Engineer: The target is large ribosomal subunit protein uL23 from Prevotellaceae.

Target sequence: MAFIIKPLVTEKMTKITDKSSEDKKLRASNKKAAEAKGATEEKVSYAVYKKKQGKVEKVADKEKTIYTYTKPARAKYGFIVKPEANKLEIKKEVESLYNVTVEAVNTARYAGKRSARYTKAGLVKGQKSAFKKAIVTLKEGDRIDFYSNI

Starting minibinder: SAYLMYRINRFARAMRRVERQLDRGEYPLEIFEEFEELSEELEEIRRQFERGELSDEVVDFLLHLWEERFRDFLENFENA

The predicted pose of the binder on its target:
Amino acid sequence: MAFIIKPLVTEKMTKITDKSSEDKKLRASNKKAAEAKGATEEKVSYAVYKKKQGKVEKVADKEKTIYTYTKPARAKYGFIVKPEANKLEIKKEVESLYNVTVEAVNTARYAGKRSARYTKAGLVKGQKSAFKKAIVTLKEGDRIDFYSNI
Amino acid sequence: SAYLMYRINRFARAMRRVERQLDRGEYPLEIFEEFEELSEELEEIRRQFERGELSDEVVDFLLHLWEERFRDFLENFENA
């Protein structure tokens, strides 16, 4: 029995997926820390800003030697899953369905939303079934393409 | 739960410390922009938790995601 119902496709989840799919450029604190992370030394020119009365205003251009390194992307994808699915079941199903390696699974159970509507048979009241959201974190380089045929 | 409120308050204190430094110093624009986003997201989680709109499990889930972004922000902020 499959545990995955559908991809979680919301504006918030799409933003999370997009951000997590990009390598991040981060600054190391000093030359020694940079060497441990394989950082590259750069000399950069950039604008600096100061906050005054709730507004941010440019005040100068500066040059600075910085040490940067790349934090490789670990792409994250969301799913709606059956509430009884555990993390291992979700991991195995995602890996099987998409031929990827899952390094982490985070889940949260959501209560079903209550609703009422009129039908030909009269007023119907009910509560939608509970569901579970899962976010999987993939191994570096792995991606899922939900919509490849356009 | 008291543990989740403790976590939220700890993050809020860290954000206020960053804000005081932002008020005194000069930083790239992206530092101010990311700080504002992180601040707004944390306060929304707090609001929803205090109103009972989110279960403890959902709050823990959202705080985990927020914390990962905050740690990356801090590394860039502290080395700016």

Analyst: All structures and outcomes here are computed, not measured in experiments.

Engineer: What does L65Y+E75Q do to the binder?

Analyst: It is predicted to improve binding, and becomes the working design. Both edits are in helix 3. Leucine rests against target I135, whereas tyrosine reaches target I16, S20 and K76 and hydrogen-bonds to the S20 backbone. Q75 gives up a salt bridge to target K37 and contact with target Y69, but bonds to the target's R27 backbone. Either edit could account for the gain.

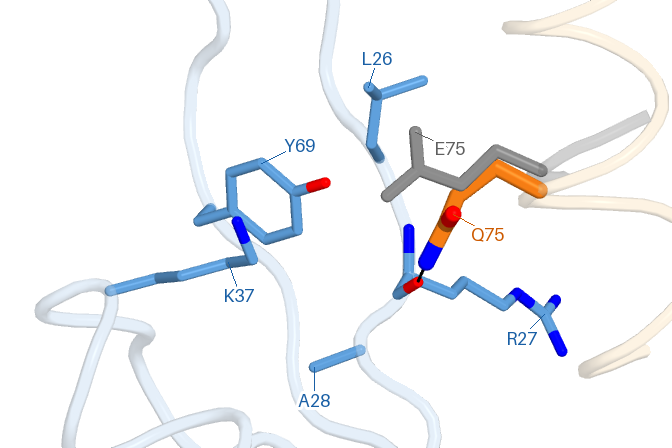
E75Q beside target L26, R27, K37 and Y69, with the old side chain gray, the new one orange and target residues blue. Each close-up shows one of several predicted models, with close polar atoms joined by dashes; the text follows the consensus of the predictions, so the two can differ.

Engineer: And P28L+N79I?

Analyst: Predicted affinity is much lower. In the binder's first loop, leucine meets target Y46 just as proline does. Near the end of helix 3, isoleucine loses the hydrogen bonds that N79 makes with target R27, and the contact with target S29. Losing that polar anchor may be costly, though so may losing proline's rigidity.

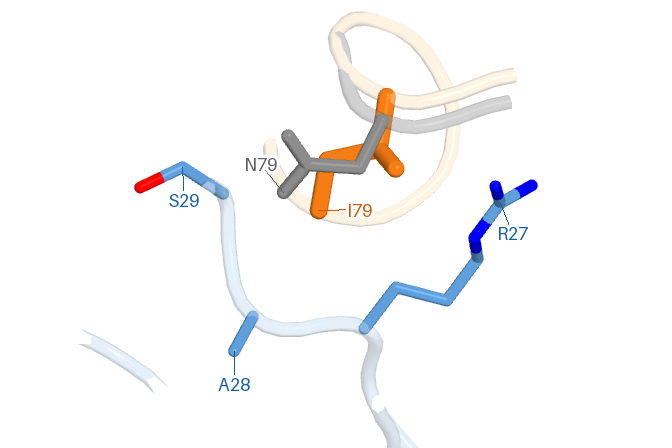
N79I beside target R27, A28 and S29.

Engineer: How does D23E+D72S fare?

Analyst: It is a far poorer predicted binder. The longer acid at 23, in helix 1, loses the salt bridge to target K51. In helix 3, D72 pairs with target K24 and K71 and lies against target L26. Serine, small and uncharged, only grazes that patch, which probably favors an acid.

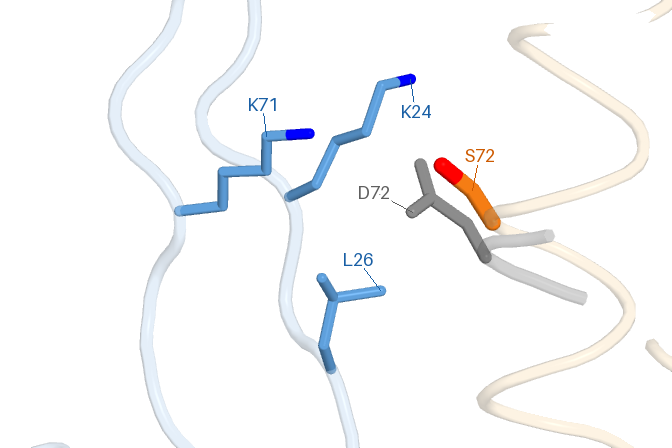
D72S beside target K24, L26 and K71.

Engineer: What about E26W+Q75Y?

Analyst: The modelled interaction gets weaker. At loop position 26, tryptophan keeps target V48 and V59 but loses target K50. Y75 gives up glutamine's hydrogen bond to the target's R27 backbone and hardly engages its surroundings. The extra aromatic bulk seems to add nothing useful.

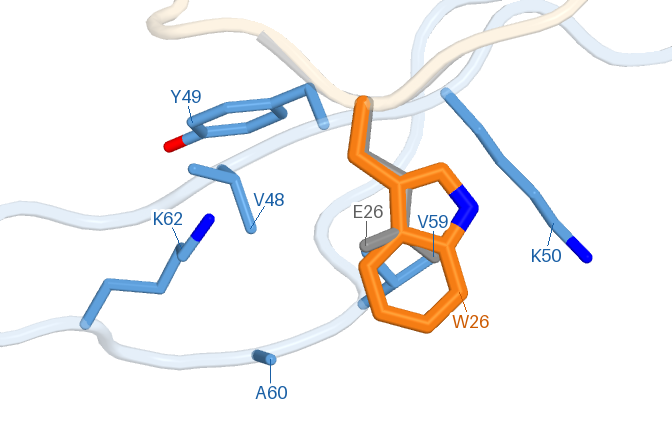
E26W beside target V48, K50 and V59.

Engineer: What happens with F32Y+E57N?

Analyst: It is predicted to be about neutral, so the working design stays. In helix 2, tyrosine retains phenylalanine's contacts with target Y49, K50 and V56, and adds a hydrogen bond to the Y49 backbone. Early in helix 3, N57 trades contact with target A108 for a bond to the target's T107 backbone. The new bonds may merely repay the cost of taking polar groups out of water.

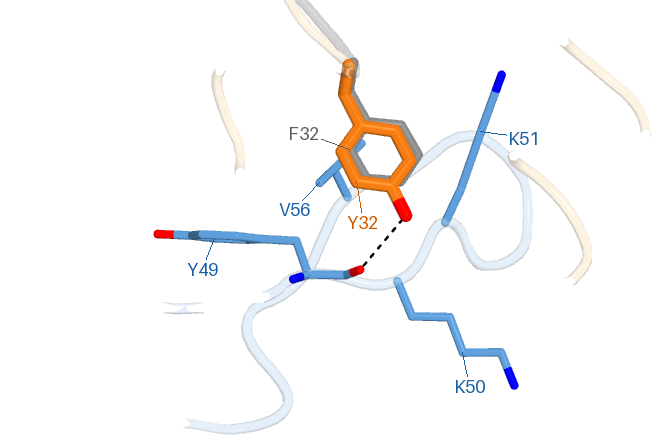
F32Y beside target Y49, K50 and V56.

Engineer: And F32L+N76D?

Analyst: This mutant is predicted to impair binding severely. L32 still meets target Y49 and V56 but loses target K50, perhaps for want of a broad ring. D76, in helix 3, keeps its bond to the target's R27 backbone but leaves target L26. Binder E37 also loses its salt bridge to target K19, so the changes spread beyond the edited sites.

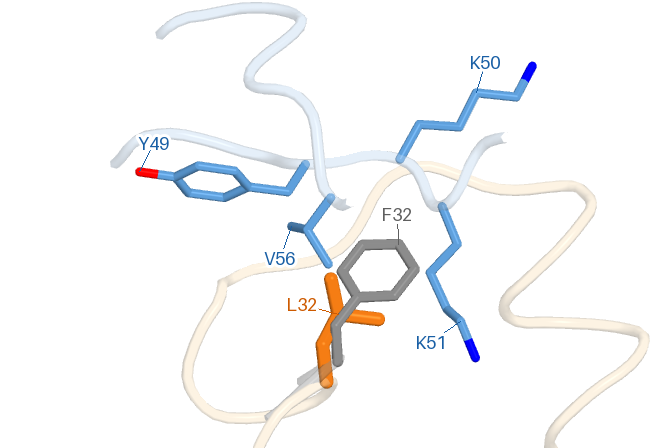
F32L beside target Y49, K50 and V56.

Engineer: What does D23V+L29M give?

Analyst: A better predicted binder, which becomes the working design. In helix 2, methionine keeps leucine's contact with target Y49 and extends to target V56, as a longer, flexible hydrophobic chain can. V23 gives up the salt bridge to target K51, so that pairing appears dispensable. Methionine's reach is a plausible source of the gain, though it is not isolated.

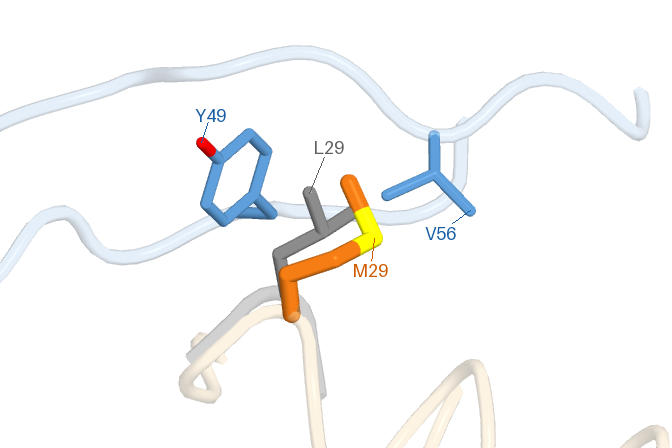
L29M beside target Y49 and V56.

Engineer: How about F32M+E37Y?

Analyst: It is predicted to be strongly deleterious. These helix 2 edits remove the ring lying against target Y49, K50, K51 and V56, and the acid paired with target K19. The mutant has no reliably predicted placement on the target, so its new contacts cannot be read.

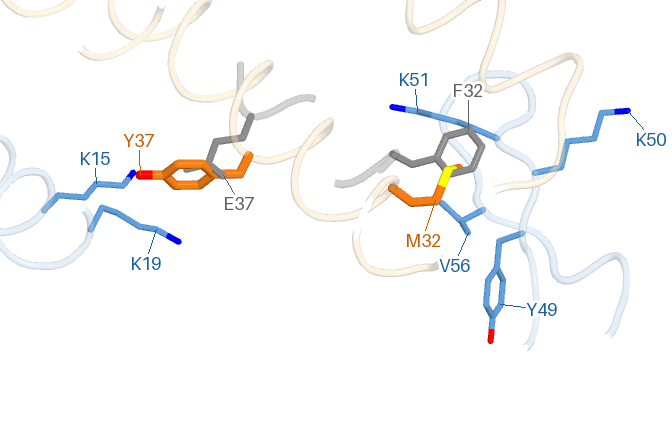
F32M+E37Y with target K19, Y49, K50, K51 and V56.

Engineer: What about E57D+V58I?

Analyst: Predicted affinity is higher, and both edits join the working design. The old residues only skim the target. The shorter D57 forms a salt bridge with target K87 and hydrogen-bonds to target N106 and the T107 backbone. I58, a carbon larger than valine, settles against target N106, T107 and A108. Together they appear to fasten the start of helix 3 to this strand. Binder E68 also gains salt bridges to target R74 and K76.

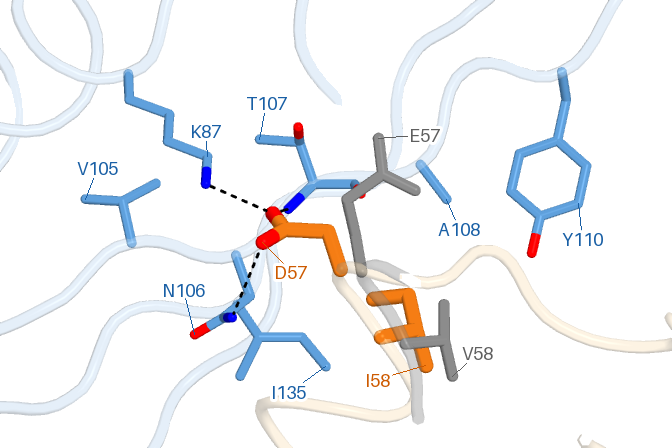
E57D+V58I beside target K87, N106, T107 and A108.

Engineer: And V23R+F32H?

Analyst: It is a poorer predicted binder. Arginine, like valine, makes little contact with target K50 and K51, but brings positive charge near them. H32 bonds to the target's Y49 backbone and keeps target V56, yet no longer lies against Y49 and K50. Its smaller, more polar ring probably covers this patch less well.

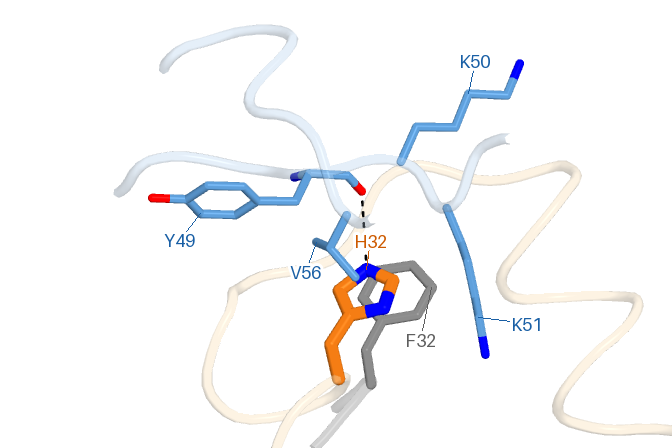
F32H beside target Y49, K50 and V56.

Engineer: What is the effect of Y27W+F61L?

Analyst: The modelled interaction gets much weaker. Loop residue 27 keeps its backbone hydrogen bond to target Y49. In helix 3, F61 spans target I16, K76, N106 and I135, while leucine reaches only N106. Binder D57 also loses its bonds to target K87 and N106, suggesting that the ring helps seat this end of the helix.

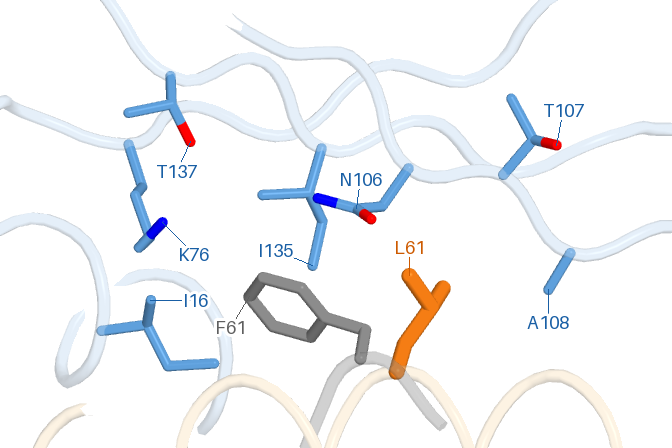
F61L beside target I16, K76, N106 and I135.

Engineer: And Y27W+P28Y?

Analyst: This pair is predicted to impair binding. Y28 keeps target Y46 and adds a hydrogen bond to target R27, but binder residue 27 loses its backbone bond to target Y49. Tryptophan keeps that bond in the previous mutant, so replacing proline may be what shifts the loop.

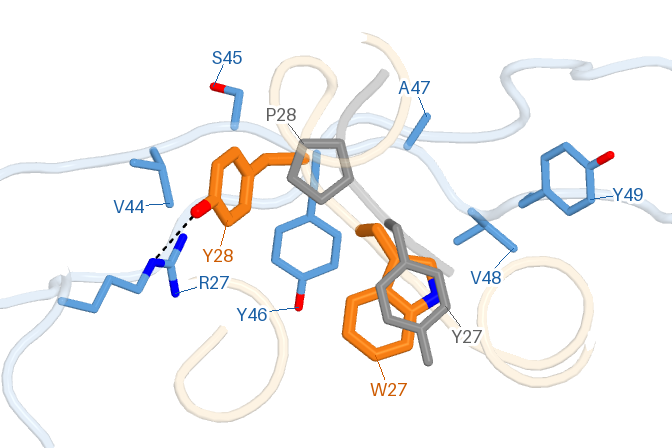
Y27W+P28Y beside target R27, Y46, A47 and Y49.

Engineer: What does D57E+Q75E do?

Analyst: Predicted affinity is lower with these starting residues restored. E75 regains target K37 and Y69 but drops its bond to the target's R27 backbone. E57 loses aspartate's salt bridge and hydrogen bonds, and binder I58 slips from target N106 and T107. The charge at 57 is unchanged, so length seems to matter there.

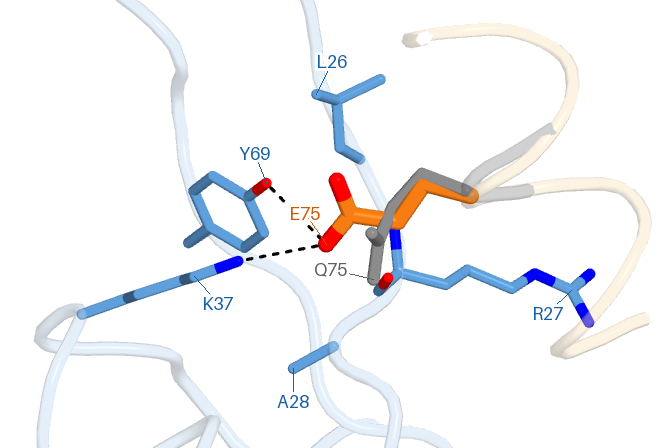
Q75E beside target L26, R27, K37 and Y69.

Engineer: How does I58N+R69D fare?

Analyst: It is a much poorer predicted binder. In helix 3, D69 replaces a like-charge encounter with target K19 by salt bridges to target K19 and K24. But polar N58 leaves target N106, T107 and A108, and binder D57 loses its bonds to target K87 and N106. The new charge pairs apparently cannot compensate.

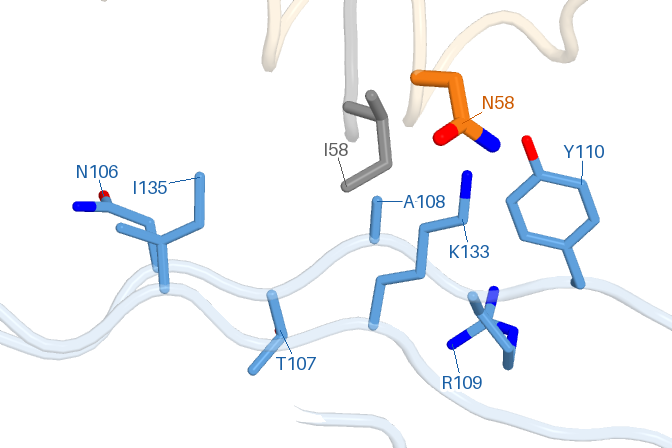
I58N beside target N106, T107, A108, Y110 and K133.

Engineer: What about L62V+A80G?

Analyst: The edits are predicted to be strongly deleterious. L62, in helix 3, only brushes target K12 and I16, and valine makes no lasting contact. Terminal G80 gains a backbone bond to target K64. These local changes explain little, but binder D57 loses its hold on target N106. Valine, less suited to helices than leucine, may disturb that region.

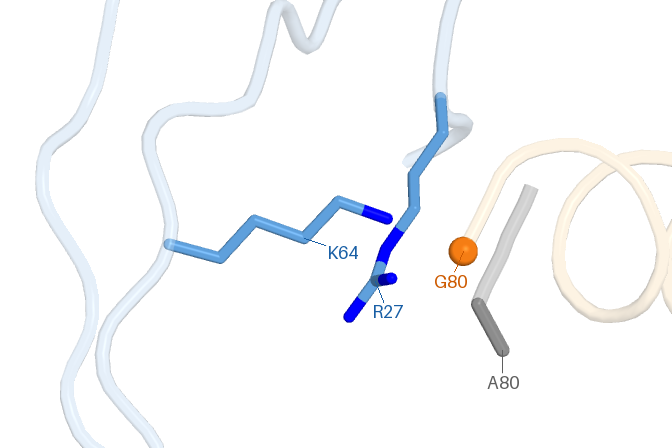
A80G beside target R27 and K64.

Engineer: And D57T+D72S?

Analyst: Predicted affinity is far lower. The edits remove acids paired with target K87 and K71, toward opposite ends of helix 3. No dependable binding arrangement emerges, so the new residues' contacts are unknown and neither edit can be singled out.

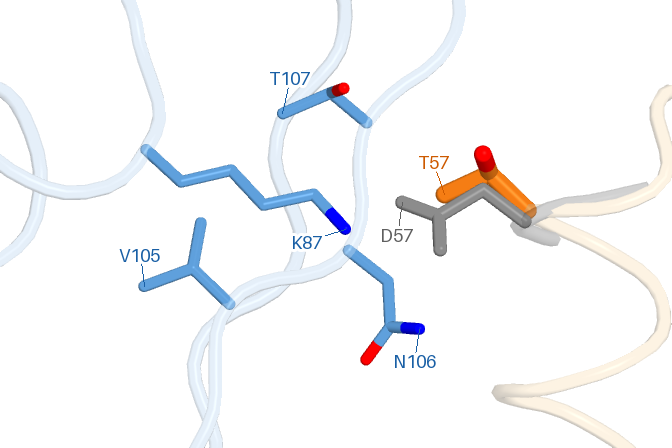
D57T laid onto the working design's pose, beside target K87, N106 and T107.

Engineer: What happens with P28F+M29R?

Analyst: The modelled interaction gets weaker. F28 touches target R27 as well as Y46, while R29 keeps target Y49 but loses V56. Arginine probably suits that hydrophobic spot less well than methionine, and the loop again loses proline's constraint.

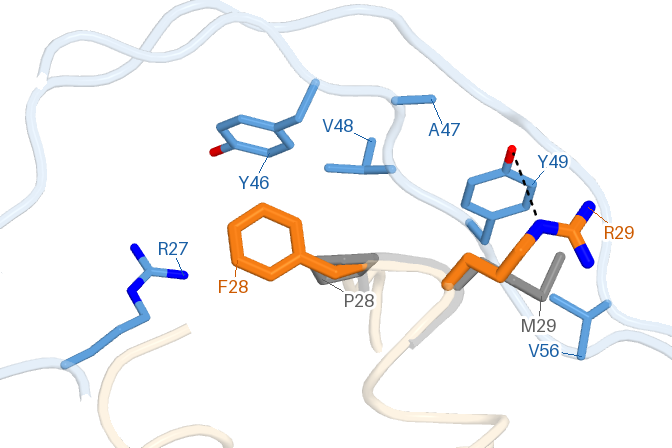
P28F+M29R beside target R27, Y46, Y49 and V56.

Engineer: And E36H+D57S?

Analyst: It is predicted to be deleterious. Position 36, in helix 2, has no persistent target contact either way. S57 keeps backbone-mediated bonds with target N106 and T107, but loses the salt bridge to target K87 and the side-chain bond to N106. Binder I58 also loses target N106 and T107. Serine seems only a partial substitute for aspartate.

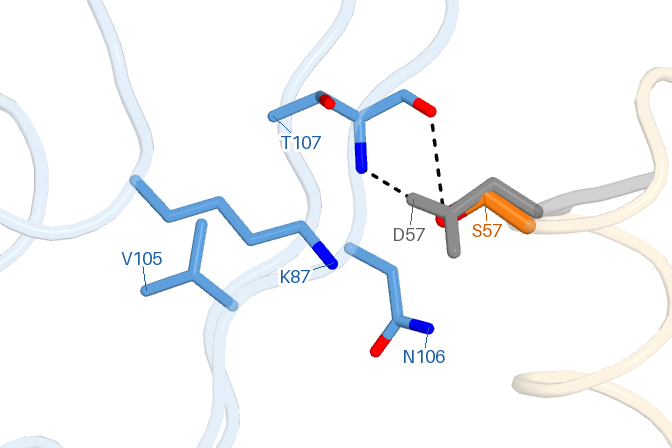
D57S beside target K87, N106 and T107.

Engineer: Which design is best overall?

Analyst: The one carrying D23V+L29M+E57D+V58I+L65Y+E75Q. It is a far better predicted binder than the start, with a confidently modelled interface.

Final sequence: SAYLMYRINRFARAMRRVERQLVRGEYPMEIFEEFEELSEELEEIRRQFERGELSDDIVDFLLHYWEERFRDFLQNFENA

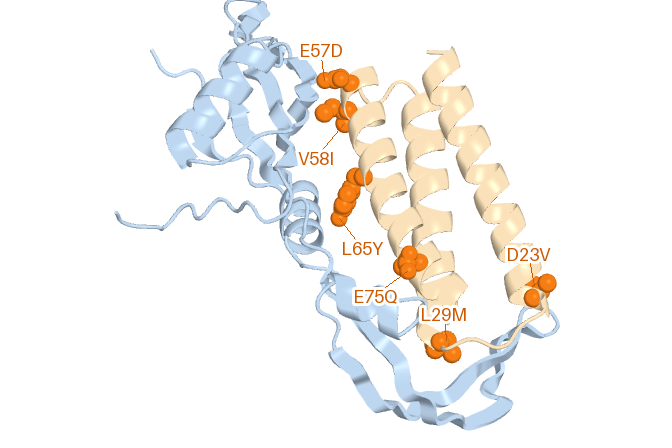
The final complex, with the target pale blue, the binder pale orange and side chains that differ from the start as orange spheres.

Engineer: What does this target want from a binder?

Analyst: The predictions favor a helix 3 anchored along its length, though the paired edits make each residue's role an inference. At its start, they favor a short acid at 57 for target K87 and N106, and hydrophobic isoleucine at 58 against target N106 to A108. Aromatic F61 and Y65 cover target I16 and K76, while acids at 68 and 72 meet target R74, K76 and K71. At the far end, the amides Q75, N76 and N79 hydrogen-bond to the target's R27 backbone.

Around target Y46, Y49 and V56, they favor proline at 28, methionine at 29 and phenylalanine or tyrosine at 32, with binder Y27 bonded backbone to backbone with target Y49. Binder E37 supplies an acid for target K19.

They disfavor mutants that shrink the side chains at 32, 61 or 62, remove the acid at 57 or 72, lengthen it at 57, make 58 polar or replace P28. Extra bulk or new salt bridges bring no predicted benefit when the existing anchors are lost along the way.